Side-chain replacements in a minibinder against primosomal protein N

The target was a primosomal protein N C-terminal domain-containing protein from a Clostridiales bacterium, possibly a single domain of it: MYETENIIRKALNYPPYMDMLQIRILSYNEEKVKKVARKLKLTFDKMKEELLEKQREILENMNIDEDIRKRRIIEDNILKLKNMRIYDEVPFRIDKIMNQYYWKIIIKCNLNTYIAKAISYVVEKMGTDKDPLISVDLNPQNI

The starting design was a 74-residue minibinder: MSDEEIIQEQFDEMDKAIDRAAELVQRDDKKHDKKHDDDEDKDDDGKDDKKVKRKFDAEKLLKKLEKKVARRQQ

Predicted starting complex, target first:
Amino acid sequence: MYETENIIRKALNYPPYMDMLQIRILSYNEEKVKKVARKLKLTFDKMKEELLEKQREILENMNIDEDIRKRRIIEDNILKLKNMRIYDEVPFRIDKIMNQYYWKIIIKCNLNTYIAKAISYVVEKMGTDKDPLISVDLNPQNI
Amino acid sequence: MSDEEIIQEQFDEMDKAIDRAAELVQRDDKKHDKKHDDDEDKDDDGKDDKKVKRKFDAEKLLKKLEKKVARRQQ
């Protein structure tokens, strides 16, 4: 009779609201891949911390007369930042014949415009290096 | 004030936070003094052109992510 927790957990983990981004870092030099992947992971972590702190500060300093719509937007950003999971960088198994090394970072999150922009901007800041090459795959195997 | 104006204000705050985070991480790279080694990697002038020659296109990524957001509203 108390087995409904399993159903509730499935409903909370409903796929339409949870996206997965796979960020891939590629180079012929594995040490470069590892360093850039770690830098990218640390940057995402710091981004999440900084953005959460600033969004909470804005919400806390909001006057009663502030637009209720602005409040709801900031609250949505905070919720989605809190739910963002940034996984540690790990290697991808690849064909060694070409001397190419892939590492990946997975981000699971609920996308809105704010989250999408934040992730895109971090990758832009790191992706201006010509080596290693960074690419992003959205929901590679998510049903 | 429109939703778009509110969101744009949040982007200005976001950019500052991300720029600072990227700077701190890049400073770790400078402690390694690898910048001069990167110049020497240029000796490979274009022999890797079939695998790596495209700059990351952040606008294309953002558009792809925004399409996903719109689809989930069906």
């Amino acid at each position: 009779m108390y087995e409904t927790e399993n159903i509730i957990r499935k409903a909370l983990n409903y796929p339409p609201y949870m996206d997965m981004l796979q960020i891939r870092i590629l180079s012929y030099n594995e040490e470069k891949v590892k360093k850039v992947a770690r830098k990218l992971k640390l940057t995402f972590d710091k981004m999440k911390e900084e953005l959460l702190e600033k969004q909470r500060e804005i919400l806390e300093n909001m006057n009663i007369d502030e637009d209720i719509r602005k409040r709801r937007i900031i609250e949505d950003n905070i919720l989605k930042l809190k739910n963002m999971r940034i996984y540690d960088e790990v290697p991808f198994r690849i064909d060694k014949i070409m001397n190419q090394y892939y590492w990946k970072i997975i981000i699971k999150c609920n996308l809105n415009t704010y989250i999408a922009k934040a992730i895109s901007y971090v990758v832009e800041k790191m992706g201006t290096d010509k080596d290693p090459l960074i690419s992003v795959d959205l929901n590679p195997q998510n049903i | 004030m429109s939703d778009e104006e509110i969101i744009q204000e949040q982007f200005d705050e976001m950019d500052k936070a991300i720029d600072r985070a990227a700077e701190l991480v890049q400073r770790d790279d400078k402690k390694h003094d690898k910048k001069h080694d990167d110049d020497e990697d240029k000796d490979d002038d274009g022999k890797d052109d079939k695998k790596v020659k495209r700059k990351f296109d952040a606008e294309k990524l953002l558009k792809k992510l925004e399409k996903k957001v719109a689809r989930r509203q069906q």

The site was mostly helical. The binder's first helix ran from the target's R69 and I73, past Y114, A118 and Y121, to K39. Its third helix lay across the target's A116 and S120 and the strand residues L21, V136 and L138. All structures and changes in binding described here were computed, and none was checked by experiment. Each variant was compared with the parent sequence, meaning the best design up to that point. Replacements always refer to the binder.

The first variant was M14I+F56G. M14 had rested against the target's L51, Y114, K117 and A118, and F56, in a loop, against its V123. Predicted binding was essentially unchanged, and the starting design remained the parent. Isoleucine kept the methionine's partners except L51, which the binder's A17 picked up, while glycine made no lasting contact. New contacts, including a salt bridge from the binder's D15 to the target's K117, may have offset the losses.

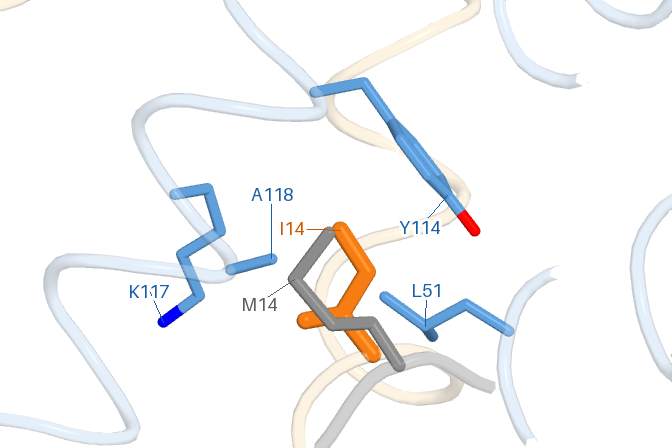
M14I beside the target's L51, Y114, K117 and A118, with the old side chain gray, the new one orange and target residues blue. The close-ups each come from a single predicted structure, whose polar contacts are dashed; the text goes by what most predictions agree on, which may be fewer bonds.

D15G removed a first-helix aspartate that lay against the target's Y121. The variant matched the parent in silico and was not kept. Glycine hardly reached the ring, so the aspartate's contact there had probably contributed little.

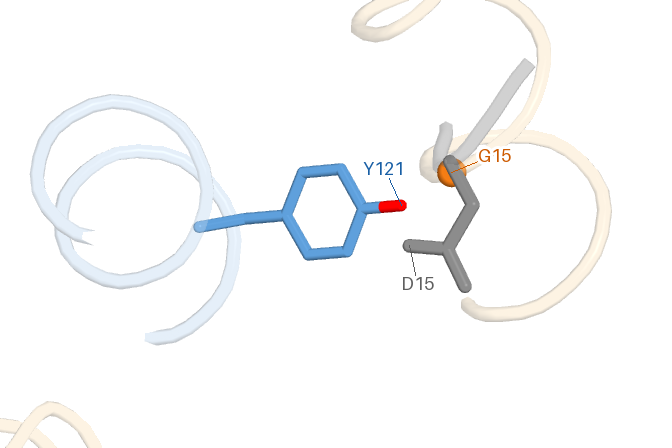
D15G next to the target's Y121.

D41K reversed a charge in the second helix, where D41 had formed a salt bridge with the target's K32 while sitting near its like-charged D131. There was no predicted gain or loss, and the parent stood. Lysine found no stable partner. Giving up an attraction and a repulsion together may have roughly canceled out.

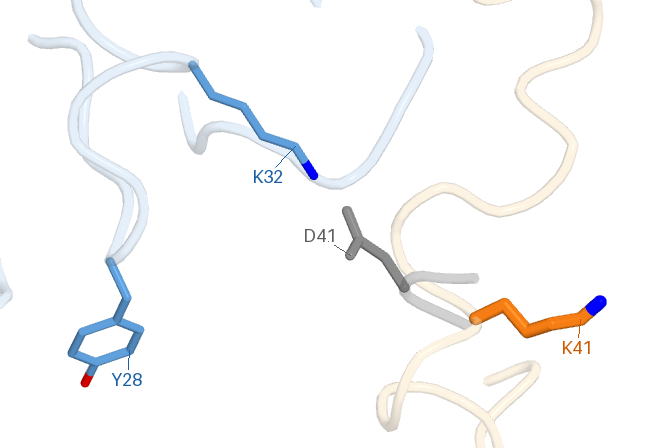
D41K with the target's Y28 and K32.

D3W replaced an aspartate that touched the target's R69 and I73 and paired with the arginine's charge. Computed binding stayed level, so D3 was retained. Tryptophan contacted the same residues without the salt bridge, suggesting that a broad ring could stand in for the charge pair.

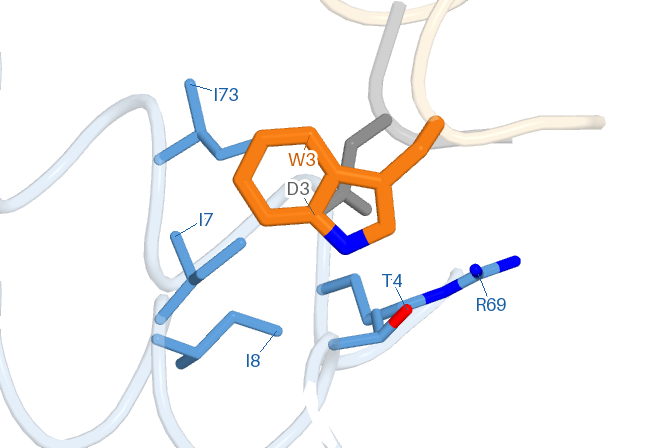
D3W among the target's T4, I7, I8, R69 and I73.

A58G took the methyl group from a third-helix alanine that sat against the target's E124. This variant outperformed the parent in silico and became the new parent sequence. Glycine only grazed the target's S120 and E124, but the binder's F56 now reached the target's I134, and the backbone of binder L62 formed a hydrogen bond with target S120. Glycine usually costs helix stability, yet here the smaller residue seems to have let its neighbors settle closer.

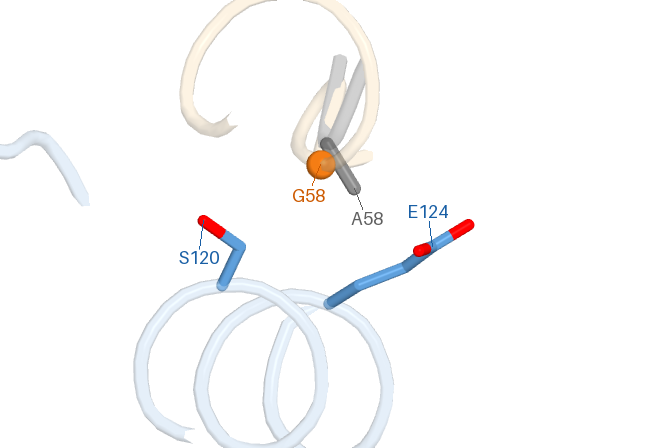
A58G facing the target's S120 and E124.

A22R+V25L enlarged two first-helix residues. A22 had touched the target's K125, and V25 its K39, L42 and T43. The pair was predicted to destabilize the complex and was dropped. Arginine put a positive charge beside K125, leucine lost K39, and the binder's D19 no longer hydrogen-bonded to the target's Y121. Repulsion was a plausible cause, though crowding by the leucine could also have contributed.

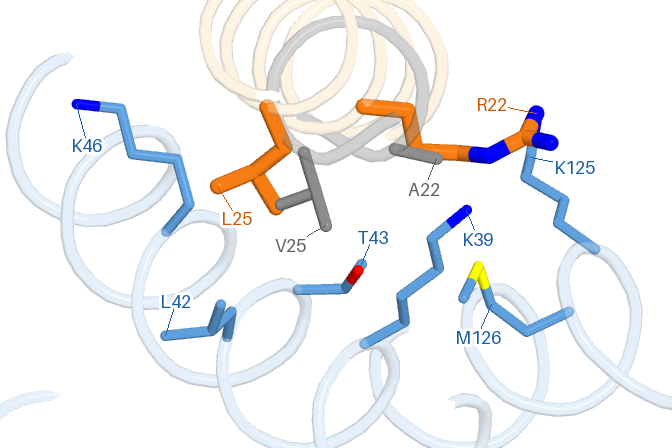
V25L and A22R along the target's K39, L42, T43, K46, K125 and M126.

In I7Q+A21I, the outgoing I7 had contacted the target's I73, and A21 its K46. The result was a predicted gain, and both replacements joined A58G in the parent sequence. Glutamine made only glancing contact with the target's I73 and T113, whereas isoleucine spread across its T43, K46, M47 and E50. The binder's D15 also gained a salt bridge to the target's K117. Filling space that alanine had left empty was the likeliest explanation, but neither replacement was tried alone.

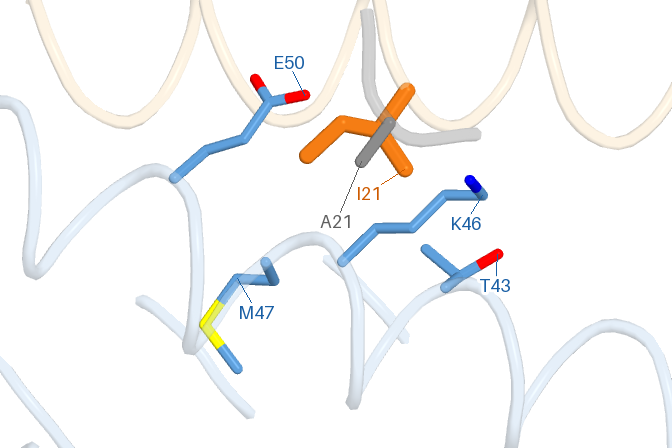
A21I against the target's T43, K46, M47 and E50.

K53R altered a loop lysine that had no persistent contact with the target. It made no appreciable difference in silico and was set aside. Arginine merely brushed the target's T128, consistent with a position at the margin of the interface.

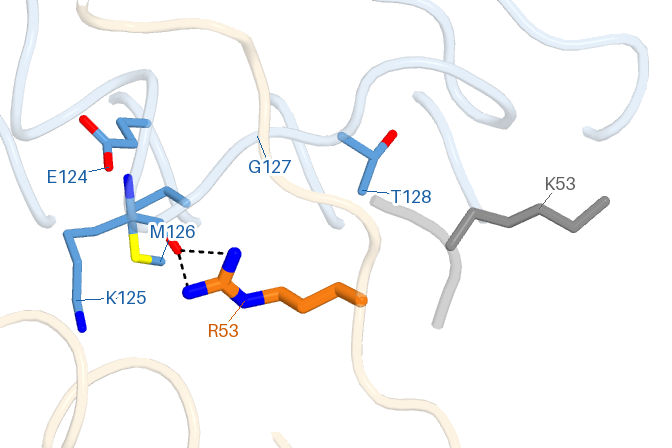
K53R near the target's E124 through T128, with the old binder superimposed on the new pose.

R54K changed the next loop residue, which lay against the target's D129 and shared a backbone-to-backbone hydrogen bond with it. The prediction was neutral, leaving R54 in place. Lysine gave up the packing contact but preserved the hydrogen bond, which does not require a particular side chain.

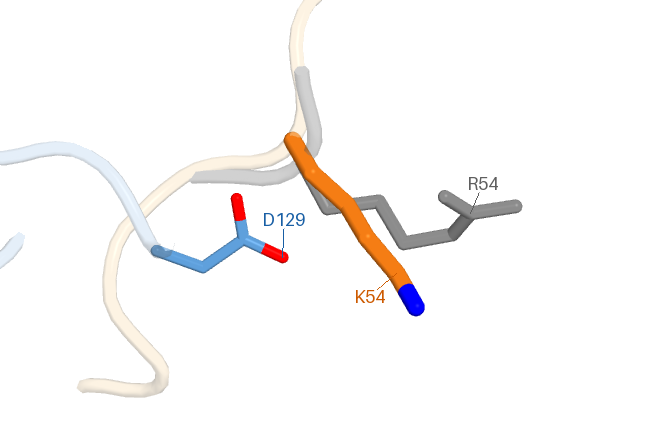
R54K beside the target's D129.

K31D+K50L replaced lysines in the first and second helices, neither of which had engaged the target consistently. The variant performed on a par with the parent in silico and was not adopted. The new side chains also stayed clear of the target, which probably explains why such different chemistry mattered so little. A new backbone hydrogen bond between the binder's F56 and the target's G127 brought no evident benefit.

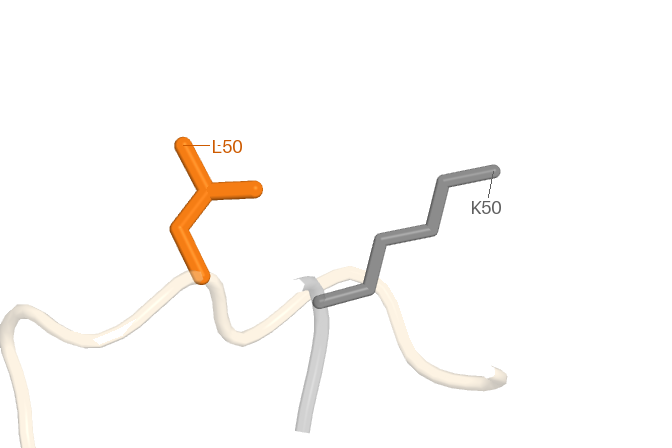
K50L, with no target residue near enough to be drawn.

K55R exchanged a loop lysine that skimmed the target's E124, G127, T128 and D129. Predicted stability held steady, and the parent was kept. Arginine ended up near the target's positive K125 and formed no salt bridge with the nearby acids, so it apparently had little to add.

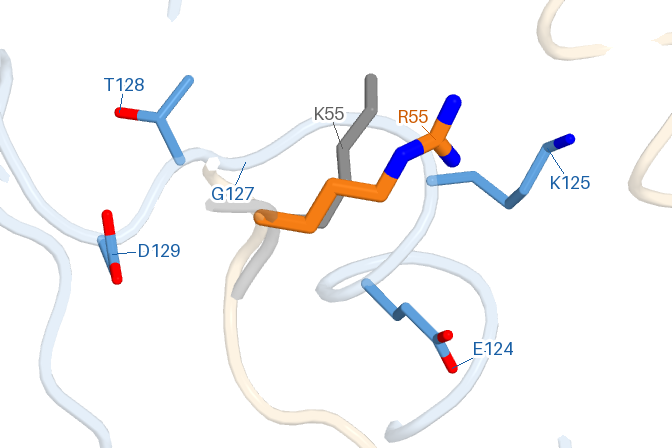
K55R with the target's E124, K125, G127, T128 and D129.

L65Q put a polar amide where a third-helix leucine had nestled against the target's L21, A116 and L138. The predicted loss was large, and the variant was discarded. Glutamine hydrogen-bonded to the backbone of the target's L111 and still touched L138, but lost L21 and A116. The binder shifted, and its D19 came away from the target's Y121. A hydrogen bond was apparently poor compensation for taking a hydrophobic side chain out of a nonpolar patch.

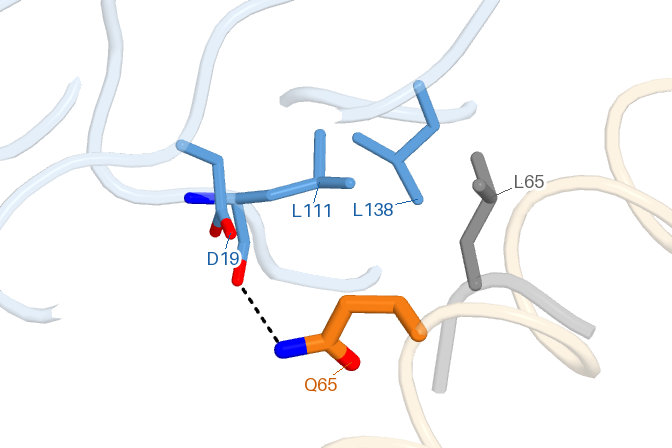
L65Q near the target's D19, L111 and L138, with the old binder superimposed on the new pose.

Next came Q26R+F56M. Q26 had lightly touched the target's K125 and M126, while F56 by now covered its V123, E124, G127 and I134. The variant underperformed in silico and was not carried forward. Arginine formed a hydrogen bond to the backbone of the target's K125, but methionine held none of the ring's contacts. Losing the ring may have mattered more than in the earlier, neutral variant containing F56G, when it had covered less surface. Added positive charge in a lysine-rich region was another possible cause.

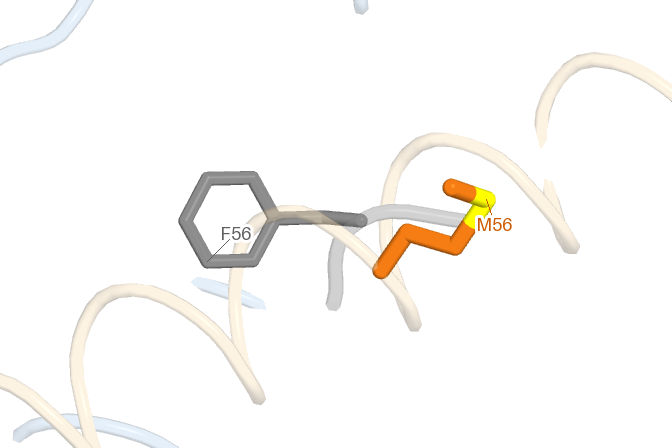
F56M, with the old binder superimposed on the new pose and no target residue close enough to show.

L62F enlarged a leucine that contacted the target's A116 and K117 and whose backbone hydrogen-bonded to its S120. Modelled binding was comparable to the parent's, so leucine stayed. Phenylalanine preserved those interactions and added the target's T113, while the binder's D19 lost its hydrogen bond to the target's Y121. There seemed to be room for a ring, but no net reward.

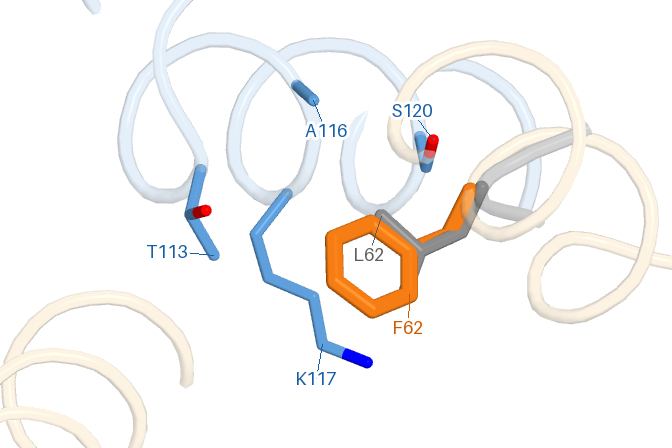
L62F with the target's T113, A116, K117 and S120.

L61F+L62V changed adjacent leucines. L61 had sat against the target's S120, V123 and V136, and L62 against its A116 and K117. This combination was predicted to destabilize the complex severely, and the parent stood. Phenylalanine kept V136 but traded S120 and V123 for the target's L21 and A116. Valine retained the leucine's packing partners, although the backbone hydrogen bond to S120 disappeared. Both replacements were hydrophobic, so shape was the probable problem, whether from the bulky ring, the shorter branched valine or both.

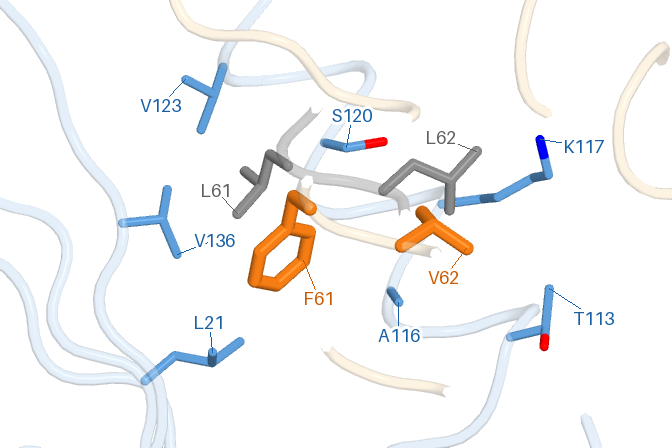
L61F and L62V among the target's L21, T113, A116, K117, S120, V123 and V136.

I6A+R54I shortened an isoleucine that touched the target's R69, K70 and I73, and replaced the arginine beside its D129. A predicted loss followed, and neither replacement was kept. Alanine reached only K70, and the binder's D3 also lost the target's I73. The new isoleucine maintained the backbone hydrogen bond and packing with the target's D129 and added K130. Since R54K had been tolerated too, the thinner packing at position 6 was the more likely cause, though it was not isolated.

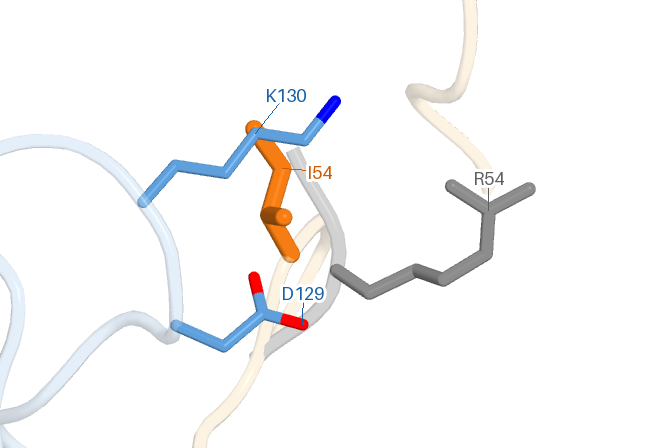
R54I beside the target's D129 and K130.

E9L removed a glutamate that formed a salt bridge with the target's K70. In silico the variant was about even with the parent, which was retained. Leucine made no regular contact with the target. The bridge had probably been worth little, as is common for charge pairs exposed to water.

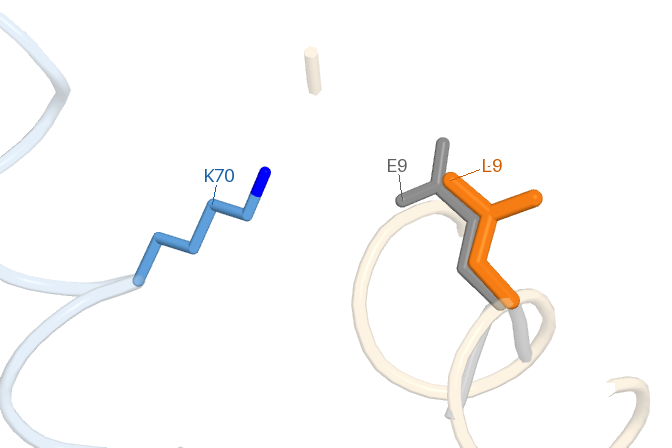
E9L near the target's K70.

D3K+L61A replaced the aspartate that paired with the target's R69 and touched its I73, along with the leucine against its S120, V123 and V136. The variant underperformed by a wide margin in silico and was dropped. Lysine scarcely met R69 or I73, and alanine barely reached S120. The binder's F56 also lost the target's I134, and its K64 lost a hydrogen bond to the backbone of target V136. D3W had shown that the salt bridge could be spared, which pointed toward the gap left at position 61, although a lysine near R69 may have added its own penalty.

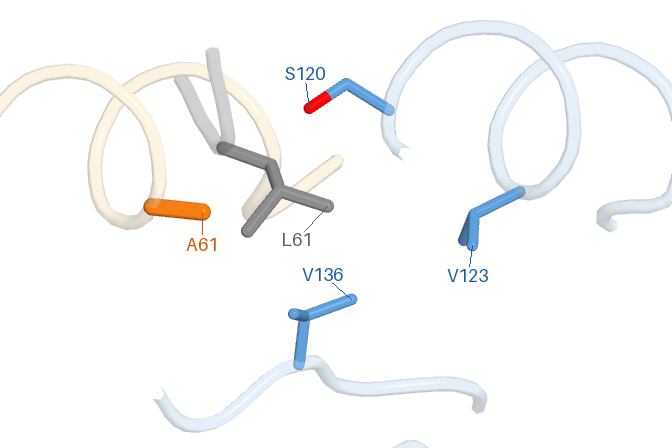
L61A opposite the target's S120, V123 and V136.

The best design overall carried I7Q+A21I+A58G. It showed a large predicted gain over the start and had a confidently modelled interface: MSDEEIQQEQFDEMDKAIDRIAELVQRDDKKHDKKHDDDEDKDDDGKDDKKVKRKFDGEKLLKKLEKKVARRQQ

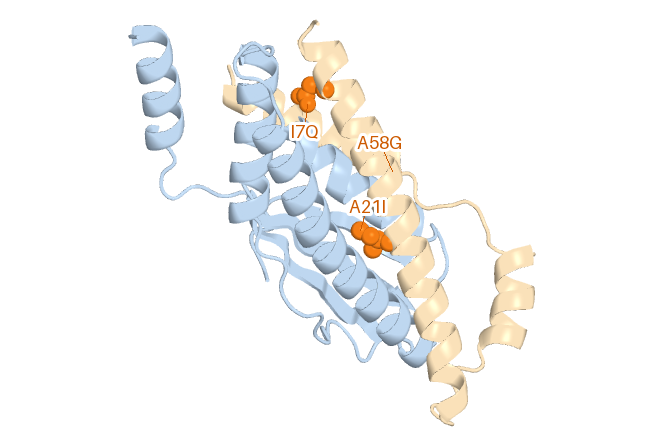
The final complex, with the target pale blue, the binder pale orange and the side chains that differ from the start shown as orange spheres.

The predictions favored a closely fitted, hydrophobic third helix. Leucine at binder position 65, against the target's L21, A116 and L138, had the clearest support. Leucine also suited position 61, against the target's S120, V123 and V136, since variants with a larger or smaller residue there fared much worse, though each carried a second replacement. Position 62 accepted leucine or phenylalanine, and position 58 did better with glycine than alanine. Keeping the binder's F56 beside them looked prudent.

On the first helix, the predictions favored isoleucine at position 21, tested together with Q7, and probably a sizable hydrophobic residue at position 6. The binder's F11, M14 and I18 covered the target's surface around Y114, A118 and Y121, although F11 and I18 were never varied. Individual salt bridges from binder positions 3, 9 and 41 appeared dispensable, and conservative swaps at 53 to 55 offered nothing. The computed results argued mainly against a polar residue at 65 and a change of size at 61, and more tentatively against arginine at 22 or 26, near the target's K125.